Engineer: The target is a DUF403 domain-containing protein from an unclassified Aureimonas, possibly just one domain of it.

Its sequence: MTKVMEFAAERDLLHRVHTDLAVARTTNDYDGIKEAVDDLEMIVQHTSFPLLRHRAQGLIARAFDPHDS

The starting nanobody: QVQLVESGGGSVQAGGSLRLSCAASGSTISTYTMAWFRQAPGKGREGVAVINGFKFYGDAVKGRFTISQDNAKNTLYLQMNSLKPEDTAMYYCAASRRAILTSRGFEAGRYDYWGQGTQVTVSS

Co-folded model of the target and the binder:
């Protein structure tokens, strides 16, 4: 079913962007953080799944917050 | 490491269609951002289409070209319809480990793995 495959593909894509963001944050890669935020904004704009939109928005909101280390 | 091999290029008259294939080995393409690029003689390498959960197209090919992938066959495709002489170029398959969802996906420098290319020639 196309809808189920779309959700899984978009969820996996969001996970990959989240991972890229986490790496950029822990390595103090400011340009990498900006690029990840731009990618998250594209997910927010294009996804038809409210759960994924909300997760992406949350990541954007905290992307430049002080990290644990 | 992923290895990429393009095929399906050839000569066709304007208005015709071709389907390019990019067979991948060494890694599964579902974990990559995949793209098609093209380069006409004397011109820079131009991004054509990108797939990574979403599909994005360059303005010159929107509505005529379709990017797709078959994960079971580990193969990327480019369906090219309504071909024009200005589509004549060497077409390249490219892959990046990064998720790229913006216009940066059309920047060749973002891609680490490349095929050797397949020639497409469109005559009027």
């Amino acid at each position: 079913m196309t809808k189920v495959m779309e959700f899984a593909a978009e969820r996996d894509l969001l996970h990959r962007v989240h991972t890229d963001l986490a790496v950029a944050r822990t390595t103090n890669d400011y340009d990498g953080i900006k690029e990840a935020v731009d990618d998250l904004e594209m997910i927010v704009q294009h996804t038809s799944f409210p759960l994924l939109r909300h997760r992406a928005q949350g990541l954007i909101a905290r992307a430049f917050d002080p990290h644990d280390s | 490491q992923v290895q990429l091999v393009e095929s399906g290029g050839g000569s066709v008259q304007a208005g015709g269609s071709l389907r390019l294939s990019c067979a991948a080995s060494g890694s599964t393409i579902s974990t990559y951002t995949m793209a098609w690029f093209r380069q006409a003689p004397g011109k820079g390498r131009e991004g054509v289409a990108v797939i990574n959960g979403f599909k994005f197209y360059g303005d010159a090919v929107k509505g005529r070209f379709t990017i797709s992938q078959d994960n079971a066959k580990n193969t990327l495709y480019l369906q090219m319809n309504s071909l024009k002489p200005e589509d004549t170029a060497m077409y390249y398959c490219a892959a990046s480990r990064r998720a790229i969802l913006t216009s940066r996906g059309f920047e060749a420098g973002r891609y680490d793995y490349w095929g050797q290319g397949t020639q497409v020639t469109v005559s009027s």

Where is the site?

Analyst: Mostly on helices, across target residues Ala9 to Asp20 and Glu35 to His46, plus Thr47 in a loop. Numbering is sequential along each chain, not an antibody scheme. All structures and binding effects here are computed estimates, not measurements.

Engineer: Evaluate Phe54→Glu in the binder's CDR2: better, worse or equivalent?

Analyst: Worse, by prediction. Phe54 lies against the target's Glu10, Leu13, Ile43, His46 and Thr47. Glutamate leaves no reliable pose, perhaps because this partly hydrophobic patch needs nonpolar cover.

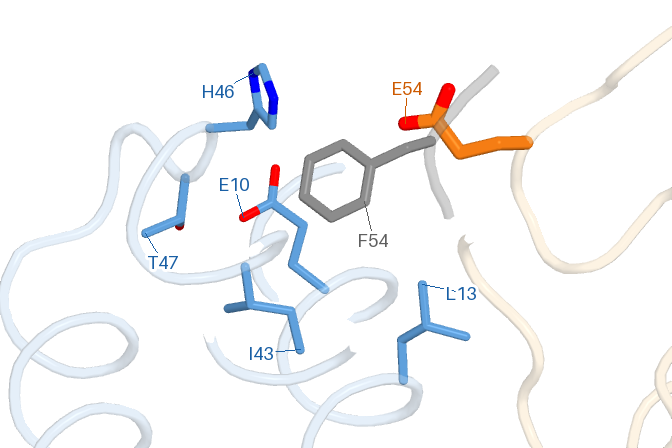
Phe54→Glu, old side chain gray and new orange, with target Glu10, Leu13, Ile43, His46 and Thr47 in blue. These views use one predicted model apiece and draw its polar contacts as dashes; a bond that most other predictions lack is treated as absent in the text.

Engineer: Would it bind better or worse after Phe54→Ser?

Analyst: Worse, apparently, with the modelled pose again uncertain. Serine is uncharged but probably too small and polar to replace the ring. The starting nanobody remains the working design.

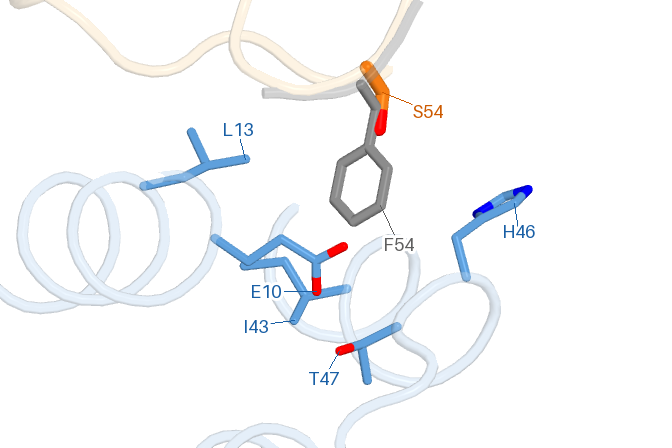
Phe54→Ser near target Leu13, Ile43 and His46.

Engineer: Could Asn52→Asp in CDR2 cost it some grip?

Analyst: No, the predicted grip tightens greatly. Asn52 only grazes the target's Leu13, whereas aspartate forms a salt bridge with its Arg16. That charge pairing seems to outweigh binder Ala99 easing away from Arg16. Asp52 joins the working design.

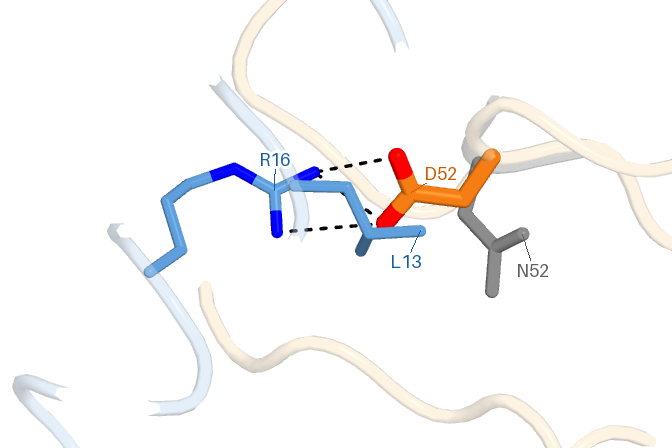
Asn52→Asp with target Leu13 and Arg16.

Engineer: Is the binder improved by Ile100→Leu in CDR3?

Analyst: It appears so, with a large predicted gain, and Leu100 is kept. Both side chains merely brush the target's Asp39, so the contacts don't explain it.

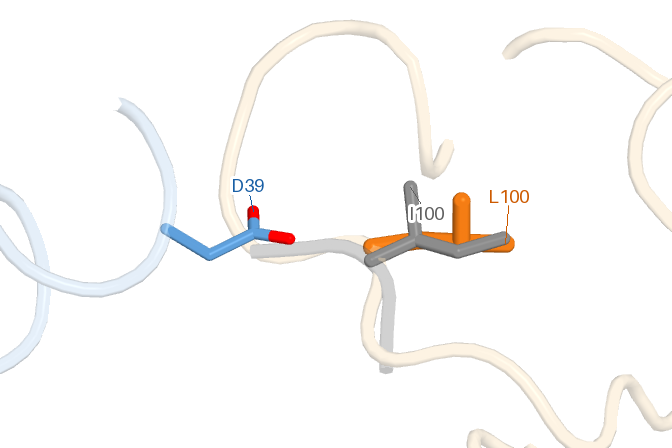
Ile100→Leu beside target Asp39.

Engineer: How does Phe56→Leu in CDR2 rate?

Analyst: As a worse binder, in the model. The ring rests on the target's Met42 and His46, while the smaller leucine hardly reaches Met42. New contacts, binder Asp52 to target Leu13 and binder Arg98 to target Glu35, apparently don't compensate. Phe56 stays.

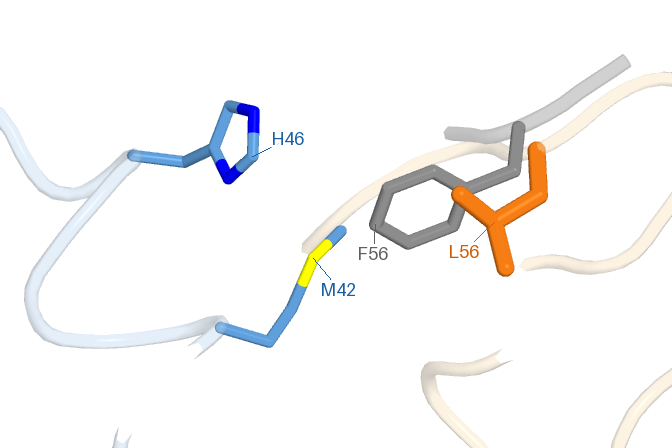
Phe56→Leu with target Met42 and His46.

Engineer: Better or worse after Ala99→Phe with Leu101→Glu, both in CDR3?

Analyst: Far worse, as predicted. Phe99 gains packing with the target's Leu13, Asp39 and Met42. But Leu101 nestles among those residues and Ile43, its backbone hydrogen-bonding to Asp39, and Glu101 retains only Met42. Binder Thr102 and Arg104 also lose target Asp38. An acid beside Asp39 looks unfavorable, though either swap could be responsible.

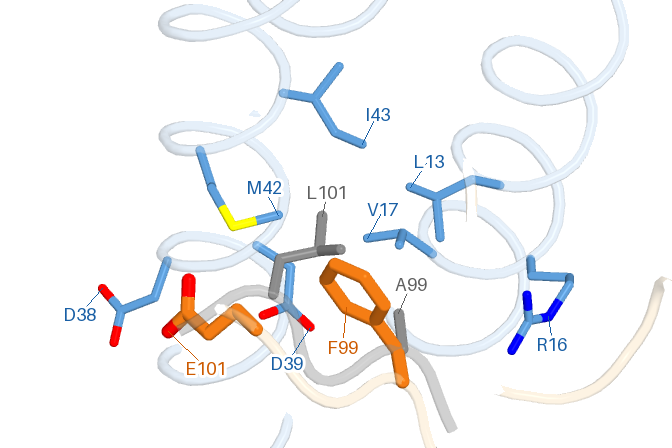
Ala99→Phe and Leu101→Glu among target Leu13, Asp39, Met42 and Ile43.

Engineer: Could Ser30→Met in CDR1, with Phe54→Arg, loosen the grip?

Analyst: Yes, the expected grip loosens greatly, and no dependable pose emerges. Ser30 has no stable target contact to lose, so suspicion falls on removing the Phe54 ring, without this pair proving it.

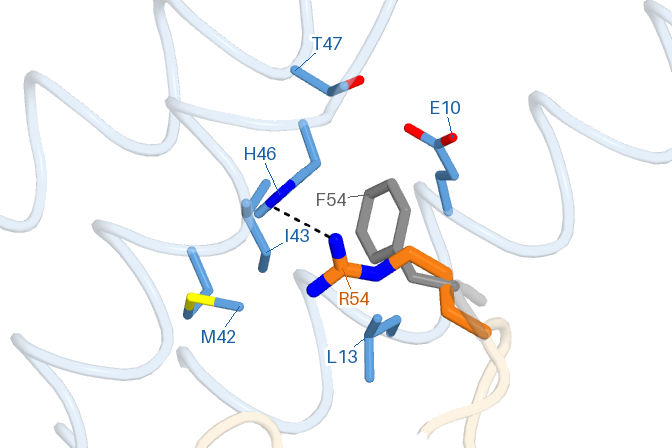
Phe54→Arg near target Glu10, Leu13, Ile43 and His46.

Engineer: Does Ser30→Asp improve it?

Analyst: It appears not; predicted binding hardly changes. Aspartate comes just within reach of the target's Arg16 but forms no salt bridge. The working design keeps Ser30.

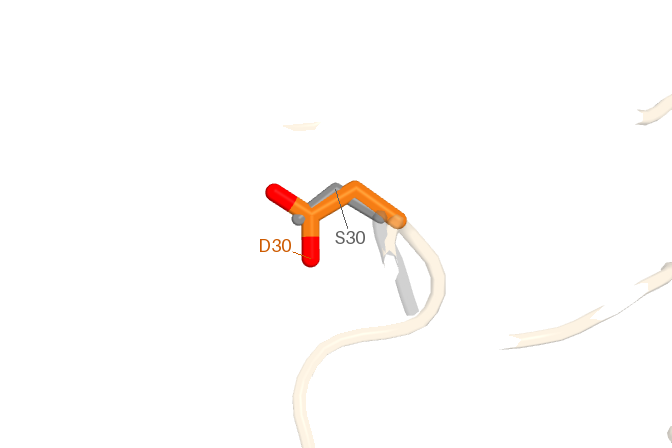
Ser30→Asp, with no target residue close enough to draw.

Engineer: Evaluate Phe54→Gly.

Analyst: A much worse binder, by prediction, with no trustworthy pose. Glycine has no side chain to cover the target's Leu13 and Ile43, and it may also make the loop floppier.

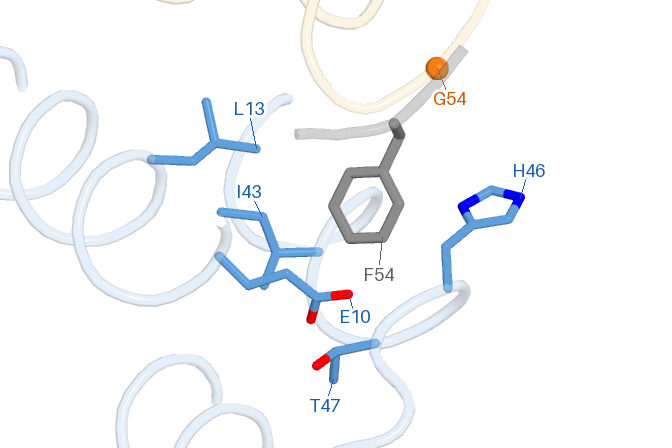
Phe54→Gly near target Leu13, Ile43 and His46.

Engineer: Would binding be better or worse after Asp52→Phe?

Analyst: Worse, the model suggests. The ring touches the target's Asp12, Leu13 and Arg16 but gives up the salt bridge. Binder residues 97 to 99 gain polar contacts, while binder Phe56 loses target His46 and binder Arg104 loses its salt bridges. Bulk seems a poor trade for charge here, and Asp52 stays.

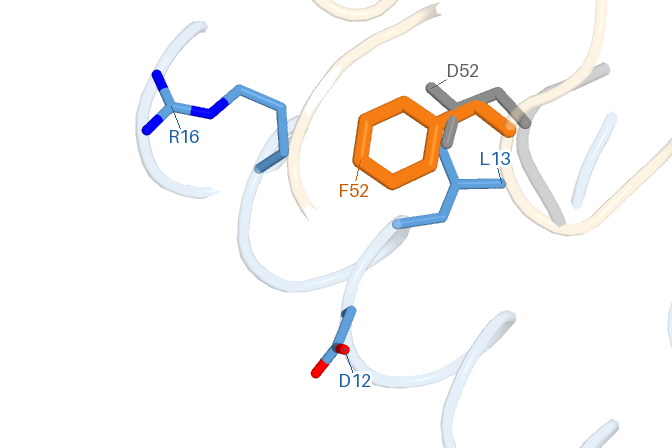
Asp52→Phe with target Asp12, Leu13 and Arg16.

Engineer: Could Asp52→Asn with Gly53→Arg cost some grip?

Analyst: No, the predicted grip stays about as before. The bridge to target Arg16 disappears, but Arg53 pairs with target Glu10 and leans on Leu13, which glycine only skims. Binder Thr31 and Thr33 hydrogen-bond to Arg16, and Phe54 shifts toward target Met42, leaving Glu10, Leu13 and Ile43. Gains and losses plausibly cancel, and neither swap is kept.

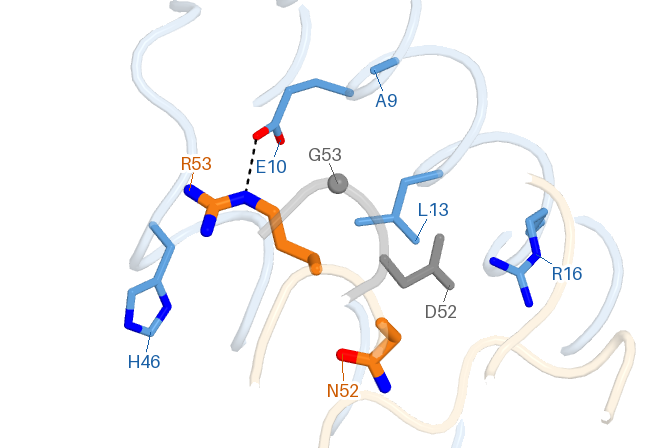
Asp52→Asn and Gly53→Arg with target Glu10, Leu13 and Arg16.

Engineer: Is it improved by Thr31→Gln in CDR1, with Phe54→Arg?

Analyst: It appears not; predicted binding worsens sharply, and the pose is unresolved. Thr31 has only slight contact with the target's Arg16, so losing the ring's packing is the likelier cause, though neither swap is isolated.

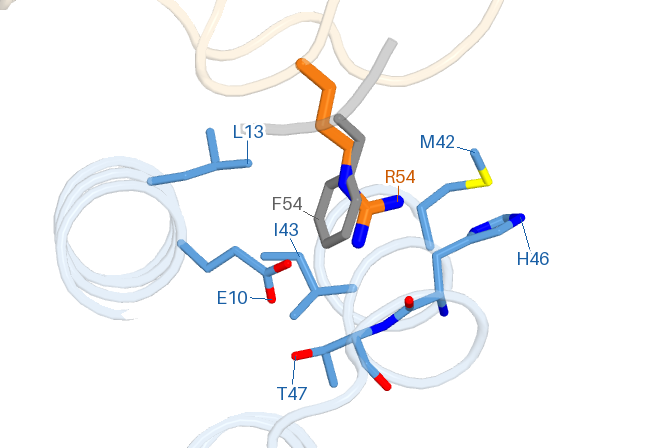
Phe54→Arg facing target Leu13, Met42, Ile43 and His46.

Engineer: What is the verdict on Phe54→Leu with Leu101→His?

Analyst: Far worse, as computed. Leu54 preserves the ring's contacts except target Thr47. His101 meets the target's Glu35 and Asp39, abandoning Leu13, Met42, Ile43 and the backbone hydrogen bond. That looks the bigger loss, but the effects can't be separated.

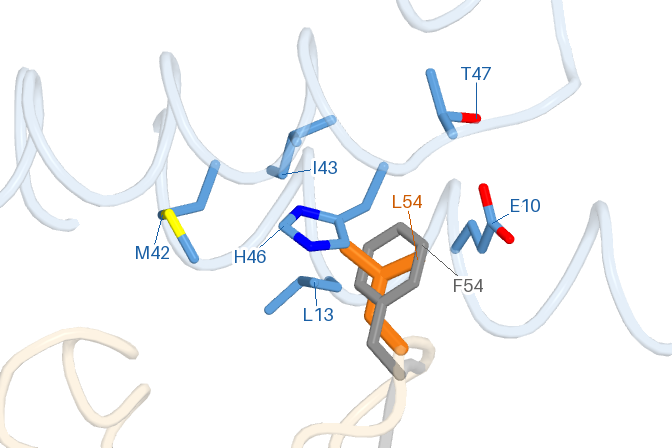
Phe54→Leu with target Glu10, Leu13, Ile43, His46 and Thr47.

Engineer: Better or worse after Gly53→Ala with Ala99→Pro?

Analyst: Better, by prediction, and both enter the working design. Glancing contacts become firm ones: Ala53 against the target's Ala9, Glu10 and Leu13, and Pro99 against its Leu13, Arg16 and Val17. Binder Thr31 gains a backbone hydrogen bond to Arg16, and Asp52 settles against Leu13. Either swap may help by filling space or stiffening its loop.

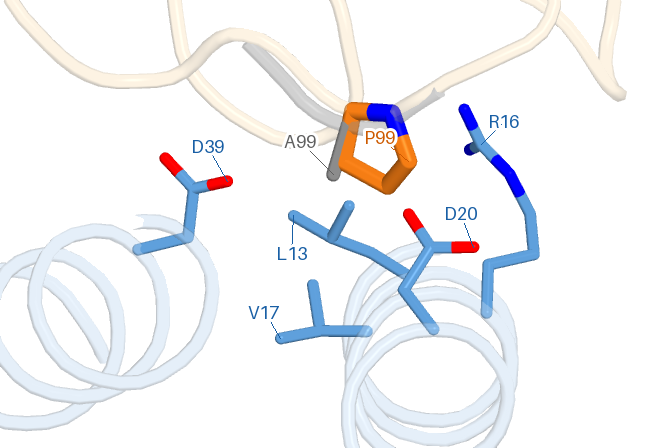
Ala99→Pro with target Leu13, Arg16 and Val17.

Engineer: Could Leu100→Asn with Leu101→Asn weaken the hold?

Analyst: Yes, the modelled hold weakens greatly. Asn100 loses the faint contact with target Asp39, and Asn101 keeps only Met42. Binder Thr31 and Pro99 also let go of target Arg16. Polar amides probably can't stand in for this hydrophobic stretch.

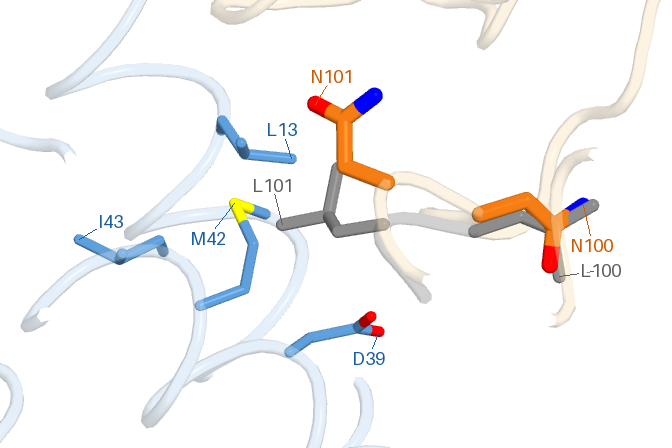
Leu100→Asn and Leu101→Asn near target Leu13, Asp39, Met42 and Ile43.

Engineer: Does Pro99→Leu with Leu100→His improve it?

Analyst: It appears not; predicted binding falls steeply. Both new residues touch the same target residues as the old. Yet binder Leu101 loses target Ile43 and its hydrogen bond to Asp39, and binder Thr31 its bond to Arg16, hinting that one or both swaps disturb the loop's fit.

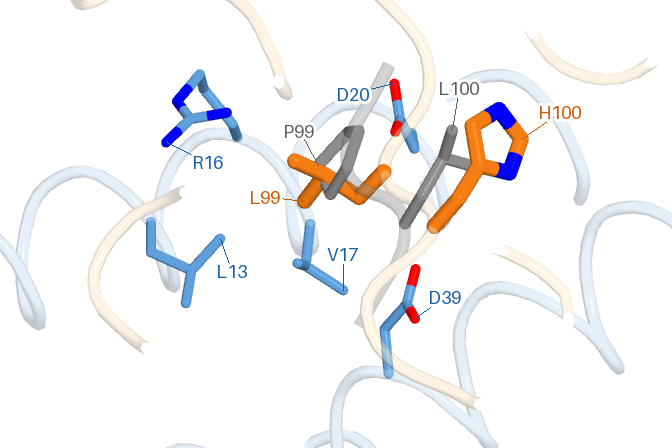
Pro99→Leu and Leu100→His with target Leu13, Arg16, Val17 and Asp39.

Engineer: Evaluate Phe54→Lys.

Analyst: Much worse, in the prediction, with no convincing pose. Lysine could in principle pair with the target's Glu10, but a flexible, charged chain seems no substitute for the ring over Leu13 and Ile43.

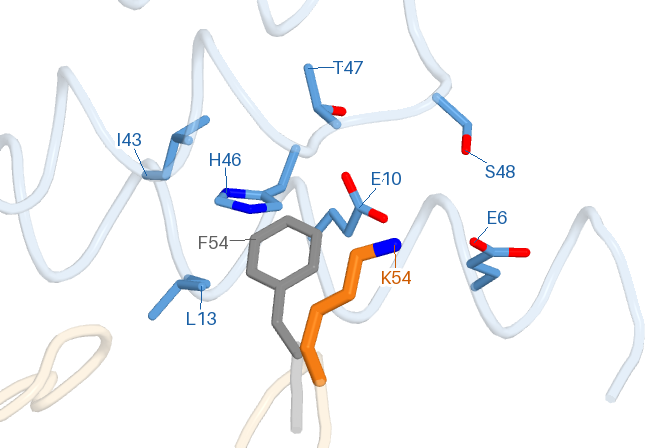
Phe54→Lys near target Glu6, Glu10, Leu13 and Ile43.

Engineer: Would it bind better or worse after Pro99→Gly?

Analyst: Far worse, the model indicates. Packing against the target's Leu13, Arg16 and Val17 gives way to fleeting contact with Asp20 and Asp39. Binder Thr31 loses its bond to Arg16, although binder Arg104 gains a bridge to Asp39. Proline probably supplies both contact surface and rigidity.

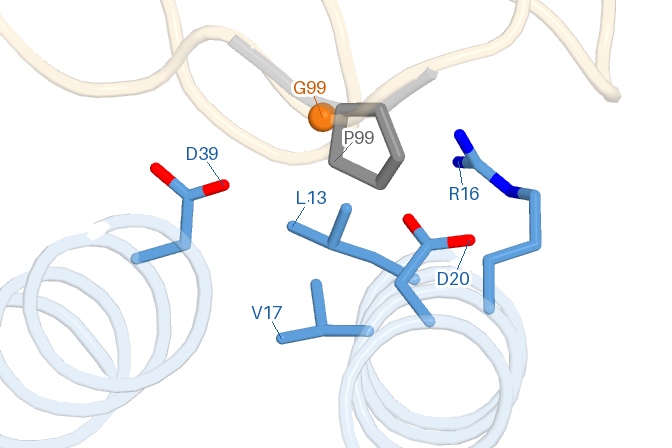
Pro99→Gly with target Leu13, Arg16, Val17, Asp20 and Asp39.

Engineer: Could Thr102→Met with Arg104→Asn, in CDR3, cost some grip?

Analyst: Yes, the predicted grip loosens greatly. Position 102 trades the target's Asp38 for Met42. Arg104 hydrogen-bonds to the target's Glu35 backbone and forms a salt bridge with Asp38, whereas asparagine makes no lasting contact. Losing positive charge at this acidic edge is a plausible cause, though methionine may contribute.

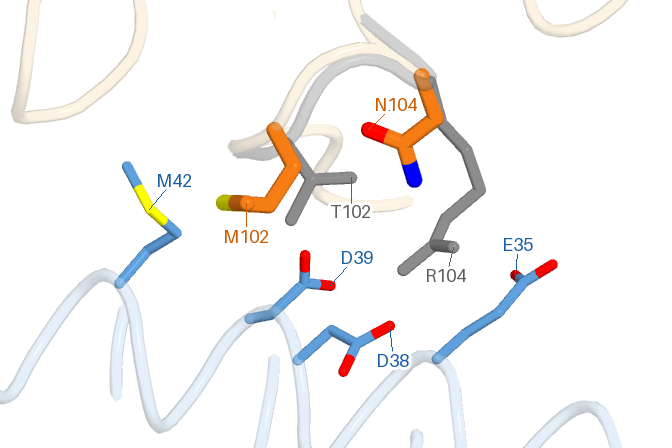
Thr102→Met and Arg104→Asn with target Glu35, Asp38 and Met42.

Engineer: Which design comes out best overall?

Analyst: The one carrying Asn52→Asp, Gly53→Ala, Ala99→Pro and Ile100→Leu. It is predicted to bind far better than the start, with a confidently modelled interface.

Its sequence: QVQLVESGGGSVQAGGSLRLSCAASGSTISTYTMAWFRQAPGKGREGVAVIDAFKFYGDAVKGRFTISQDNAKNTLYLQMNSLKPEDTAMYYCAASRRPLLTSRGFEAGRYDYWGQGTQVTVSS

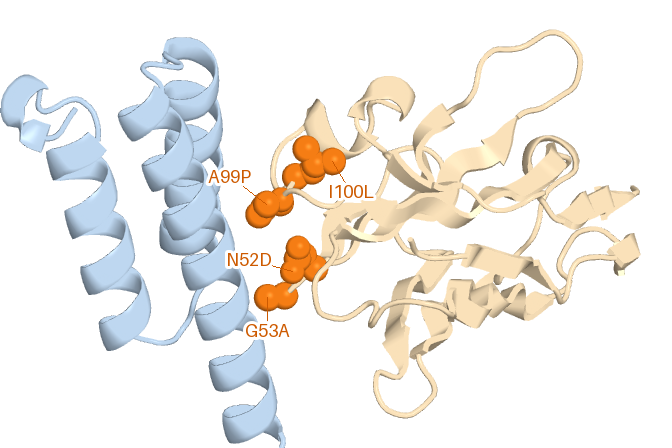
The final complex, target pale blue and binder pale orange, with side chains that differ from the start as orange spheres.

Engineer: What does this target want from a binder?

Analyst: The predictions favor hydrophobic cover for the target's Leu13, Met42, Ile43 and His46, supplied by binder Phe54, Phe56 and Leu101. Beside these, they favor compact Ala53 and Pro99 as a pair, and leucine at 100 for reasons the contacts leave open.

Around that center, they favor complementary charges: binder Asp52 for target Arg16, and binder Arg98, Arg104 and Arg110 for the target's Asp20, Asp38 and Glu35 respectively, though Arg98 and Arg110 are never varied.

They disfavor small, polar or charged residues at 54, shrinking Phe56, a bulky ring at 52 and glycine at 99. On the evidence of paired swaps only, they also argue against polar residues at 100 or 101 and against giving up Thr102 and Arg104 together.